# Nanobody design review: a DUF1569 domain-containing protein from Microscillaceae

Target sequence: MEIQATPEQREKDKLFLQEGVAQALAKIEASTKPQWGTFEAQEMLEHLADATRKSILKTWDPAREAKPEQTKFKAFFYSEKPFMRDLPNPLFKEGKPPLQNADLEAAKQDLQNAINELIIQCESHPEVEYFHIYAGNMSYTDLLRFHVKHFTHHLTQFGALA

Starting nanobody (both chains are numbered sequentially): QVQLVESGGGLVQAGGSLRLSCAASGYNLGDNGVGWFRQAPGKEREGVAAMYWGGVITLYADSVKGRFTISRDKGKNTVYLQMDSLKPEDTATYYCAALLVGDDTIAVDHWGQGTQVTVSS

Here is the predicted structure of the unmutated complex.
């Protein structure tokens, strides 16, 4: 089944990132263990915050065309299929970066801040698209779809979503 | 229009070897990721080996490292899994998959139909 890029879907995705994530974060404690992979809870939250901020860091040059593989990867955000579990990504082979937040609760707050920064930036500049190395040009709708799917992956990893 | 067809499975004694093939049509295996997965009865499907970006990176599950080798033939749009020193616990249905490789995430674009490998003791 394919998810449609409608205003209703965009508002559902925005609500998930604002409210659904907050509800899921309440289920995560510092001792919560992942169901797969090697993240600790705070490392996972900081990973999500970093990904969120990086997704609006660089704008897309409108004169460029996305590569076919980038277009294919972006189309996946509109499928119902989850990301694969427990298969190492080759680009994530080094040690994890040092933690930046004092504790888990600070990391939860920082993640919610990153989500709000993305929403404010995109709604303030609705015509701007952003660069994503794997997906190419990213509209606001594309960013929300990606982050919902990416957050769902990691929150499920920590047992915080059904 | 995309089709992945596995072949080369069968029955083999422990310590033996098999080579699986995955031939693609409507899809260029060299431009994205491709992986081999397996599923034993009563277990979840698990990754076995993967090749990203035309072979720049290859990965193996710990359980098969040193025994299995993923490779490809550019001219035939075919990916192989050479399986040496087979053990009964390698018994499973083996699937080829076309992969979309991201930062810390991977998605399956297409699955093959599977080929059975049975390793007798």
């Amino acid at each position: 089944m394919e998810i449609q890029a409608t205003p209703e879907q965009r508002e559902k995705d925005k609500l998930f990132l604002q409210e659904g994530v907050a509800q899921a974060l309440a289920k995560i404690e510092a001792s919560t263990k992942p169901q797969w992979g090697t993240f600790e809870a705070q490392e996972m939250l900081e990973h999500l915050a970093d990904a969120t901020r990086k997704s609006i860091l660089k704008t897309w040059d409108p004169a460029r065309e996305a590569k076919p593989e980038q277009t294919k990867f972006k189309a996946f955000f509109y499928s119902e299929k989850p990301f694969m579990r427990d298969l190492p990504n080759p680009l994530f082979k080094e040690g994890k970066p040092p933690l930046q937040n004092a504790d888990l609760e600070a990391a939860k707050q920082d993640l919610q801040n990153a989500i709000n920064e993305l929403i404010i930036q995109c709604e303030s500049h609705p015509e701007v698209e952003y660069f994503h190395i794997y997906a190419g040009n990213m509209s606001y709708t594309d960013l929300l779809r990606f982050h919902v799917k990416h957050f769902t992956h990691h929150l499920t990893q920590f047992g915080a979503l059904a | 229009q995309v089709q992945l067809v596995e072949s080369g499975g069968g029955l083999v004694q422990a310590g033996g070897s098999l080579r699986l093939s995955c031939a693609a049509s409507g899809y260029n295996l060299g431009d994205n990721g491709v992986g081999w997965f397996r599923q034993a009865p009563g277990k979840e499907r698990e990754g076995v080996a993967a090749m990203y970006w035309g072979g720049v990176i290859t990965l193996y599950a710990d359980s098969v490292k040193g025994r299995f080798t993923i490779s490809r033939d550019k001219g035939k749009n075919t990916v192989y899994l050479q399986m040496d020193s087979l053990k009964p616990e390698d018994t499973a249905t083996y699937y080829c998959a076309a992969l979309l490789v991201g930062d810390d995430t991977i998605a399956v674009d297409h699955w093959g139909q599977g080929t059975q490998v049975t390793v007798s003791s």

All structures and outcomes here are a model's predictions, plausible but untested by experiment.

## 1. Positions 53 and 105

The edits are W to G at position 53 (CDR2) and T to I at position 105 (CDR3). Their predicted consequence for complex formation: essentially no difference, so the starting design remains the running best.

G53 gives up tryptophan's contacts with target P90 and Y134. I105 still rests against target F83 but lacks threonine's backbone hydrogen bond to N89. The pose shifts, and binder Y52 and L59 lose hold of target P88. The contacts do not explain why these losses cost so little.

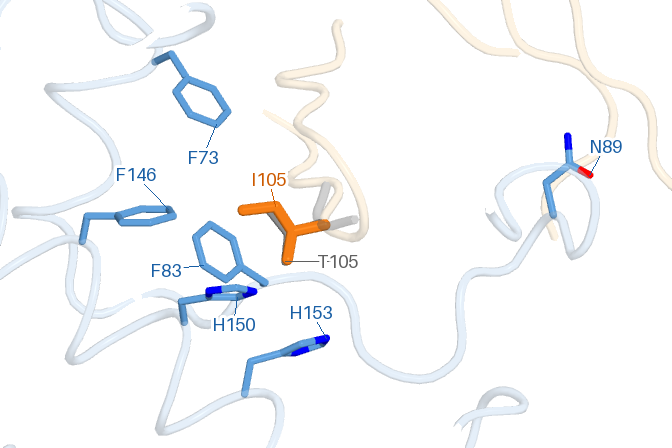
T to I at position 105 near target F83 and N89, with the old side chain gray, the new one orange and target residues blue. Each close-up shows one of several predicted models, with close polar atoms joined by dashes; the discussion ignores those that don't recur across predictions.

## 2. Positions 33 and 103

G to N at position 33 (CDR1) with D to G at position 103 (CDR3) appears beneficial to predicted binding, and both edits are carried forward.

Neither residue at 33 contacts the target steadily. G103 keeps the backbone hydrogen bond to target N89 while shedding aspartate's contact with Y134, and binder L100 leaves target F76. Glycine may relieve crowding or avoid burying a charge, though its contribution is not isolated.

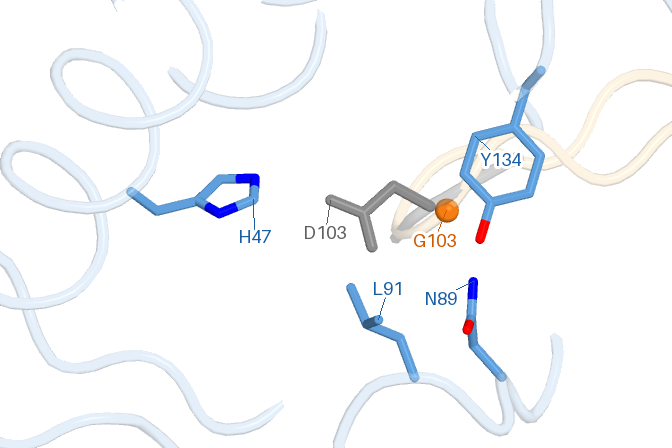
D to G at position 103, with target N89, L91 and Y134.

## 3. Positions 99 and 106

Checked in silico, L to W at position 99 with I to E at position 106, both in CDR3, looks like a major downgrade. Neither is kept.

L99 only grazes target L87, while I106 lies against L87 and N89 and pairs its backbone with M84. The variant cannot be placed reliably. A charge beside these largely nonpolar residues, or tryptophan's bulk, could be responsible.

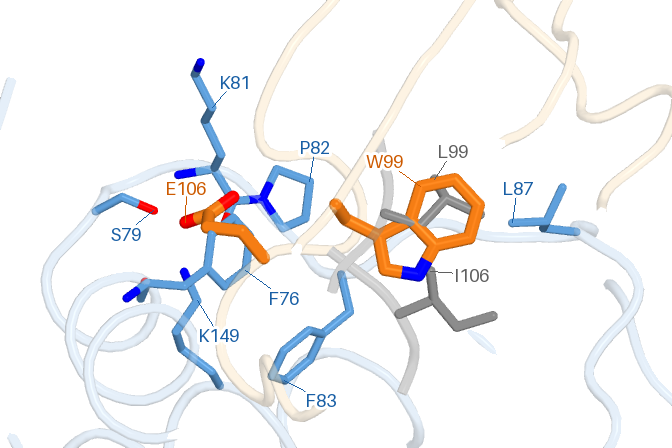
I to E at position 106 and L to W at position 99, overlaid on the earlier pose near target F83 and L87.

## 4. Positions 29 and 105

In silico, L to S at position 29 (CDR1) with T to V at position 105 (CDR3) should raise affinity. This becomes the running best.

Position 29 has no lasting target contact either way. V105 retains threonine's contact with target F83 and adds H153. Swapping a hydroxyl for a methyl preserves the shape and plausibly suits these aromatic neighbors, although S29 may also contribute.

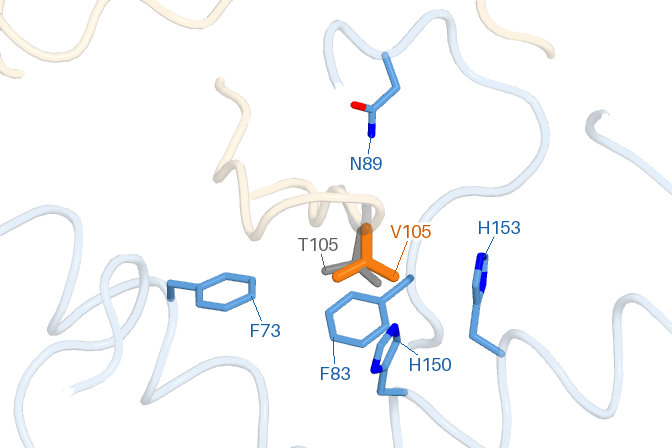
T to V at position 105, with target F73, F83 and H153.

## 5. Positions 57, 102 and 103

This step combines I to L at position 57 (CDR2) with G to K at position 102 and G to Q at position 103 (CDR3). The predicted consequence for complex formation is a large loss, and the running best stands.

I57 sits against target P90, G102 skims F73 and Y134, and G103 hydrogen bonds to N89. No dependable pose emerges for the variant. Two long side chains may overfill the space that the glycines occupy.

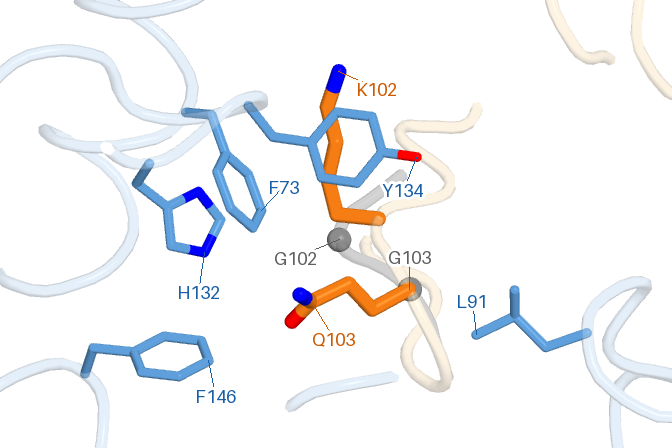
G to K at position 102 and G to Q at position 103, with target F73, L91 and Y134.

## 6. Positions 28 and 32

N to T at position 28 with N to D at position 32, both in CDR1, appears inconsequential for predicted binding. The running best is unchanged.

Neither position engages the target steadily before or after, which fits the result. Binder D109 stops nestling against target K72, at no evident cost.

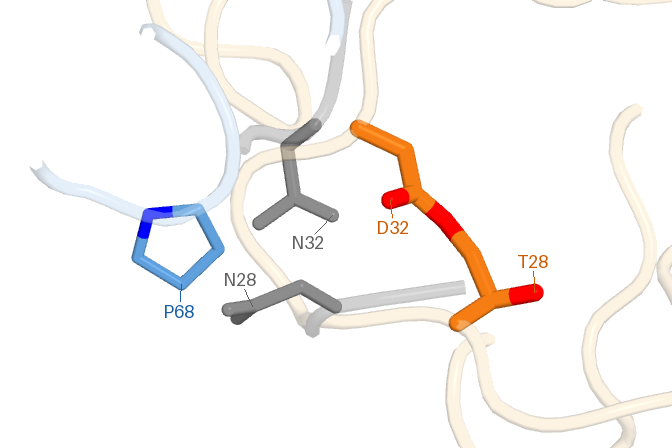
N to T at position 28 and N to D at position 32, with target P68.

## 7. Positions 59, 104 and 107

Checked in silico, L to I at position 59 (CDR2), D to E at position 104 and A to P at position 107 (both CDR3) look like a severe downgrade. All are dropped.

L59 covers target P88, N89 and P90, D104 hydrogen bonds to H47, H150 and H154, and A107 tucks against F76 and F83. The variant's placement is uncertain. Glutamate may be too long for the histidine cluster, or proline may distort the loop.

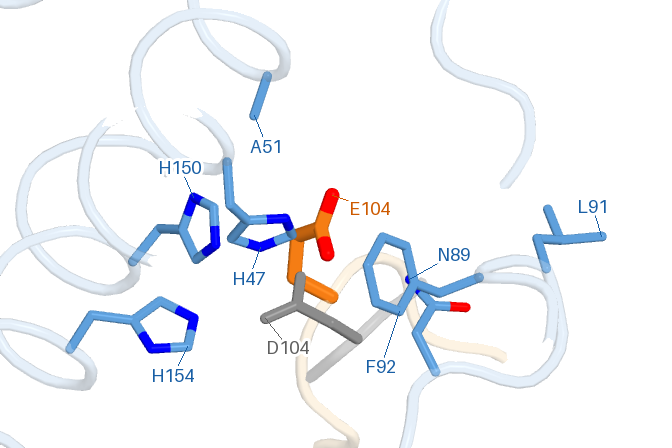
D to E at position 104, with target H47, H150 and H154.

## 8. Positions 99 and 100

In silico, L to G at position 99 with L to M at position 100, both in CDR3, should lower affinity sharply. The running best holds.

L99 contacts target L87, and L100 leans on K72 and F73. The model finds no trustworthy arrangement for the variant. With glycine and tryptophan both appearing in losing variants, position 99 may need a medium-sized side chain, but neither is tested alone.

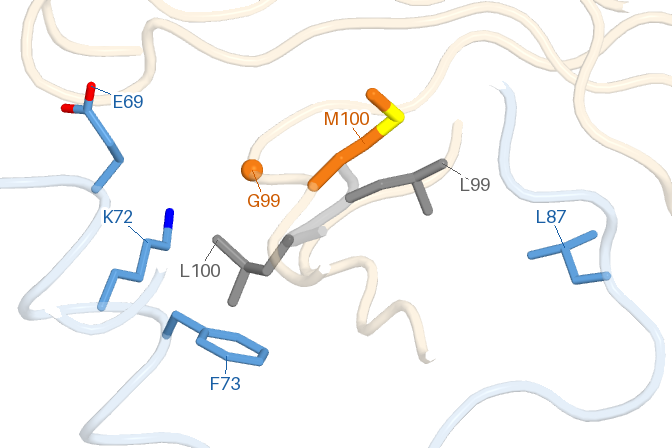
L to G at position 99 and L to M at position 100, with target K72, F73 and L87.

## 9. Positions 100, 101 and 104

The CDR3 edits are L to E at position 100, V to F at position 101 and D to Y at position 104. Their predicted consequence for complex formation: a heavy loss, so none is retained.

The variant has no convincing pose. Glutamate puts a charge where leucine meets target F73, and phenylalanine enlarges a residue that brushes F73 and Y134. Tyrosine removes the compact carboxylate that bonds to the target's histidines. Any of these could be disruptive.

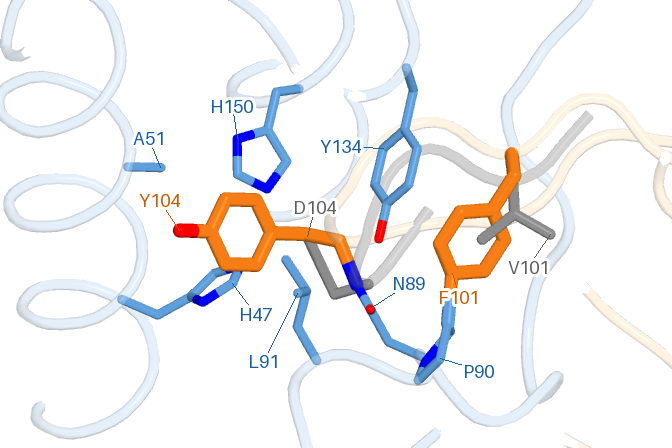
V to F at position 101 and D to Y at position 104, with target H47, Y134 and H150.

## 10. Positions 59 and 103

L to K at position 59 (CDR2) with G to M at position 103 (CDR3) appears detrimental to predicted binding and is set aside.

K59 keeps target P88 but loses N89 and P90. M103 reaches target Y134, and binder W53 picks up L91, yet both 103 and 104 lose their backbone hydrogen bonds to target N89. The new nonpolar contacts seem insufficient to repay the weaker grip on this loop.

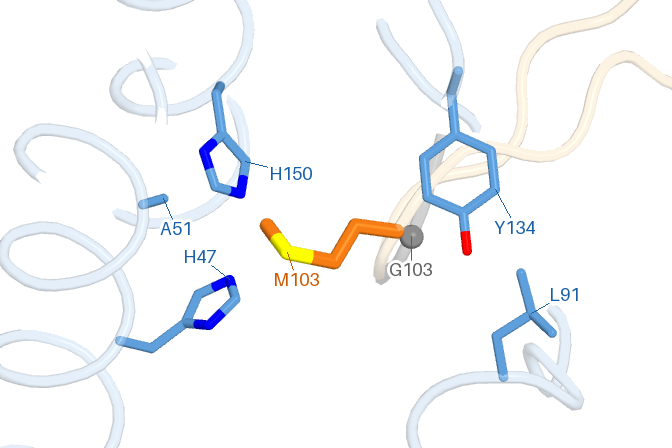
G to M at position 103, with target L91 and Y134.

## 11. Positions 100 and 102

Checked in silico, L to N at position 100 with G to S at position 102, both in CDR3, looks like a substantial downgrade. The running best stays.

The variant cannot be positioned with confidence. Asparagine offers less nonpolar surface to target K72 and F73, while even serine might crowd the approach to F73 and Y134 or disfavor a turn that needs glycine.

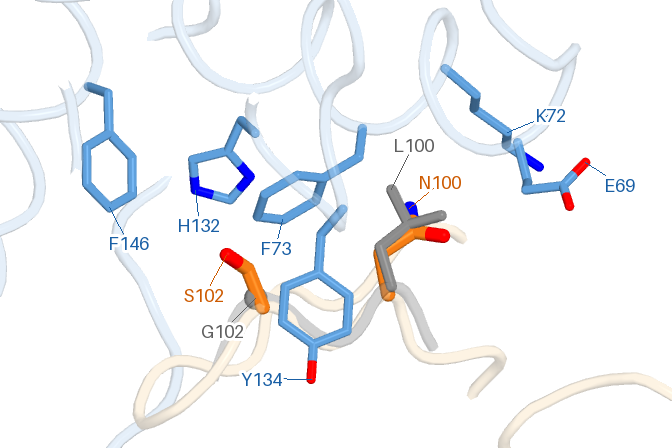
L to N at position 100 and G to S at position 102, with target K72, F73 and Y134.

## 12. Positions 103 and 105

In silico, G to N at position 103 with V to L at position 105, both in CDR3, should lower affinity. Neither is carried forward.

N103 trades the backbone hydrogen bond to target N89 for glancing contacts, including L91 and Y134. L105 keeps target F83 and H153 and adds F146 and H150, while binder I106 gains M84. The extra bulk may keep the loop from seating well despite the added contacts.

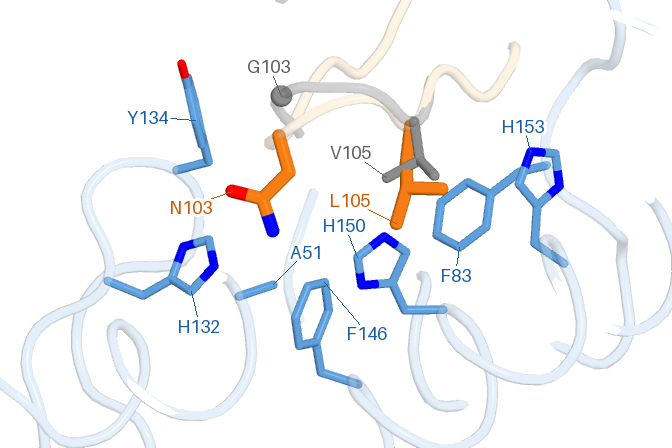
G to N at position 103 and V to L at position 105, with target F83, Y134, F146 and H153.

## 13. Positions 31, 102 and 106

This step makes D to N at position 31 (CDR1), plus G to D at position 102 and I to L at position 106 (CDR3). The predicted consequence for complex formation is a steep loss, leaving the running best in place.

N31 removes a negative charge near target E69, which ought to help, but the variant has no reliable pose. Aspartate may fit poorly beside target F73 and Y134. Leucine also changes the branching at the residue paired with target M84.

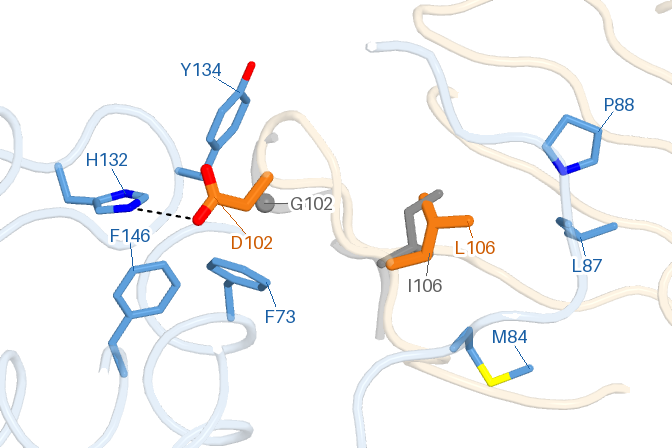
G to D at position 102 and I to L at position 106, with target M84, L87 and Y134.

## 14. Positions 28, 30 and 53

N to T at position 28 and G to S at position 30 (CDR1), with W to L at position 53 (CDR2), appear beneficial to predicted binding. All three enter the running best.

The CDR1 positions remain without steady contacts. L53 meets target L91, whereas tryptophan lay on P90, and the pose shifts. Binder Y52 also gains L91 but loses its hydrogen bond to P88, and L59 releases N89. In the framework, F37 moves from target L87 to D86, and R45 forms a salt bridge with D86. The smaller leucine may permit this reseating, though its effect is not isolated.

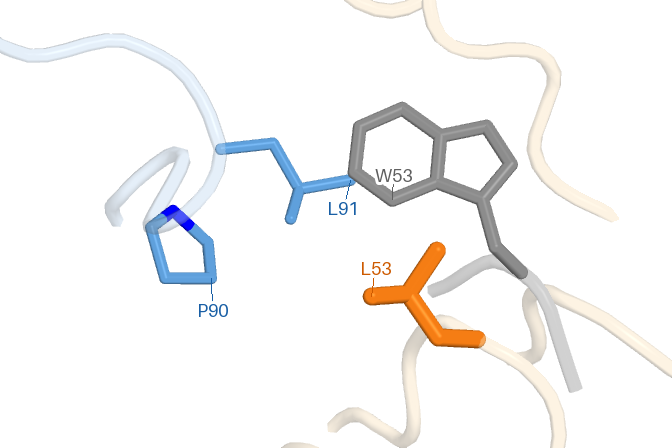
W to L at position 53, with target P90 and L91.

## 15. Positions 52 and 106

Checked in silico, Y to H at position 52 (CDR2) with I to T at position 106 (CDR3) looks like a major downgrade. Both are discarded.

H52 keeps target P90 but loses L91. T106 preserves the backbone pairing with target M84 but no longer fits snugly against M84 and N89. Binder F37 and R45 lose target D86, and L59 loses L87. Smaller, more polar side chains seem to loosen the interface.

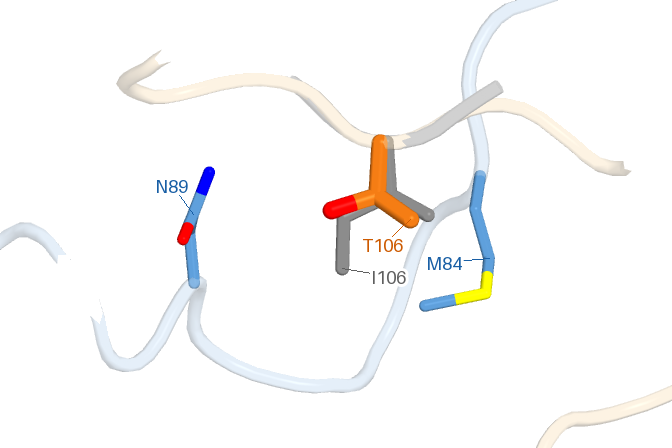
I to T at position 106, with target M84 and N89.

## 16. Positions 52, 103 and 105

In silico, Y to F at position 52 (CDR2), with G to V at position 103 and V to L at position 105 (CDR3), should lower affinity greatly. The running best is retained.

F52 loses target L91, and L105 loses F73. V103 keeps the N89 hydrogen bond and adds target F92, Y134 and F146. The pose shifts, creating contacts elsewhere with target L87, N89 and L91 but breaking the D86 salt bridge. Bulk in CDR3 may displace the binder, and Y52's hydroxyl may matter too.

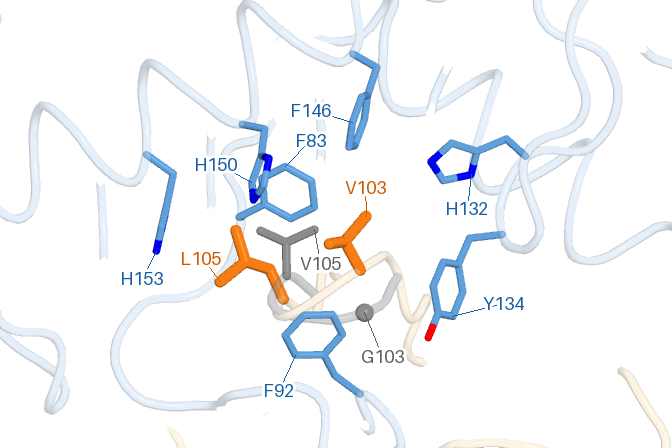
G to V at position 103 and V to L at position 105, with target F83, F92, Y134 and H153.

## 17. Positions 53 and 58

The CDR2 edits are L to Y at position 53 and T to P at position 58. Their predicted consequence for complex formation: a loss, so neither is adopted.

Y53 leaves target L91 and only grazes P90, while position 58 has no steady contact either way. Much of step 14 reverses: binder Y52 regains its hydrogen bond to target P88 but loses L91, and the D86 salt bridge disappears. A large ring at 53 may favor the older arrangement, although proline could also reshape CDR2.

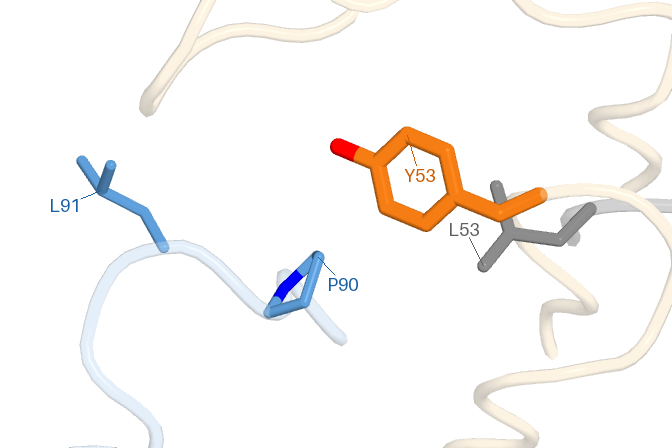
L to Y at position 53, with target P90 and L91.

## The final design and what the target wants

The best design comes from step 14 and combines the edits of steps 2, 4 and 14. It has a confidently modelled interface and is predicted to bind far better than the start.

Final sequence: QVQLVESGGGLVQAGGSLRLSCAASGYTSSDNNVGWFRQAPGKEREGVAAMYLGGVITLYADSVKGRFTISRDKGKNTVYLQMDSLKPEDTATYYCAALLVGGDVIAVDHWGQGTQVTVSS

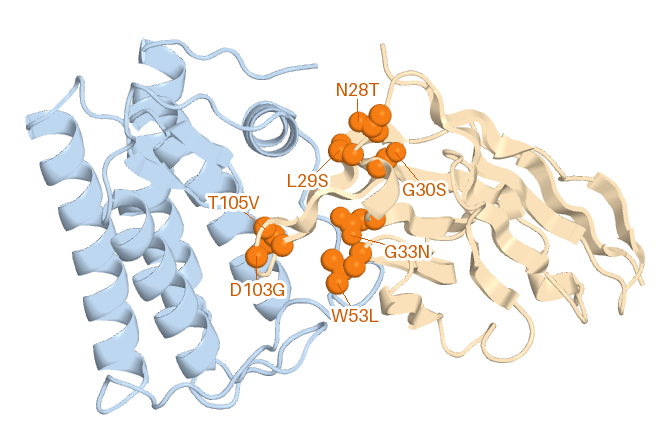
The final complex, with the target pale blue, the binder pale orange and side chains that differ from the start as orange spheres.

The predictions favor a compact, closely fitted CDR3. Binder D104 supplies a short carboxylate to target H47, H150 and H154. Glycines suit 102 and 103, the latter bonding to target N89 through its backbone. Small nonpolar V105 and A107 fit against target F73 and F83. Binder I106 pairs with target M84, with V108 alongside, while L100 and D109 meet target K72 through nonpolar contact and a salt bridge, respectively.

On the target loop from D86 to L91, the predictions favor tyrosine at binder 52 and medium aliphatic residues at 53, 57 and 59, with framework F37 and R45 holding target D86. The edited CDR1 positions make no steady contacts in the retained designs and seem more permissive.

The changes to avoid, as modelled, are side chains at 102 or 103, leucine at 105, polar residues at 100 or 106, and replacements of Y52, L99 or D104. Every step combines edits, so these preferences are inferences from recurring patterns.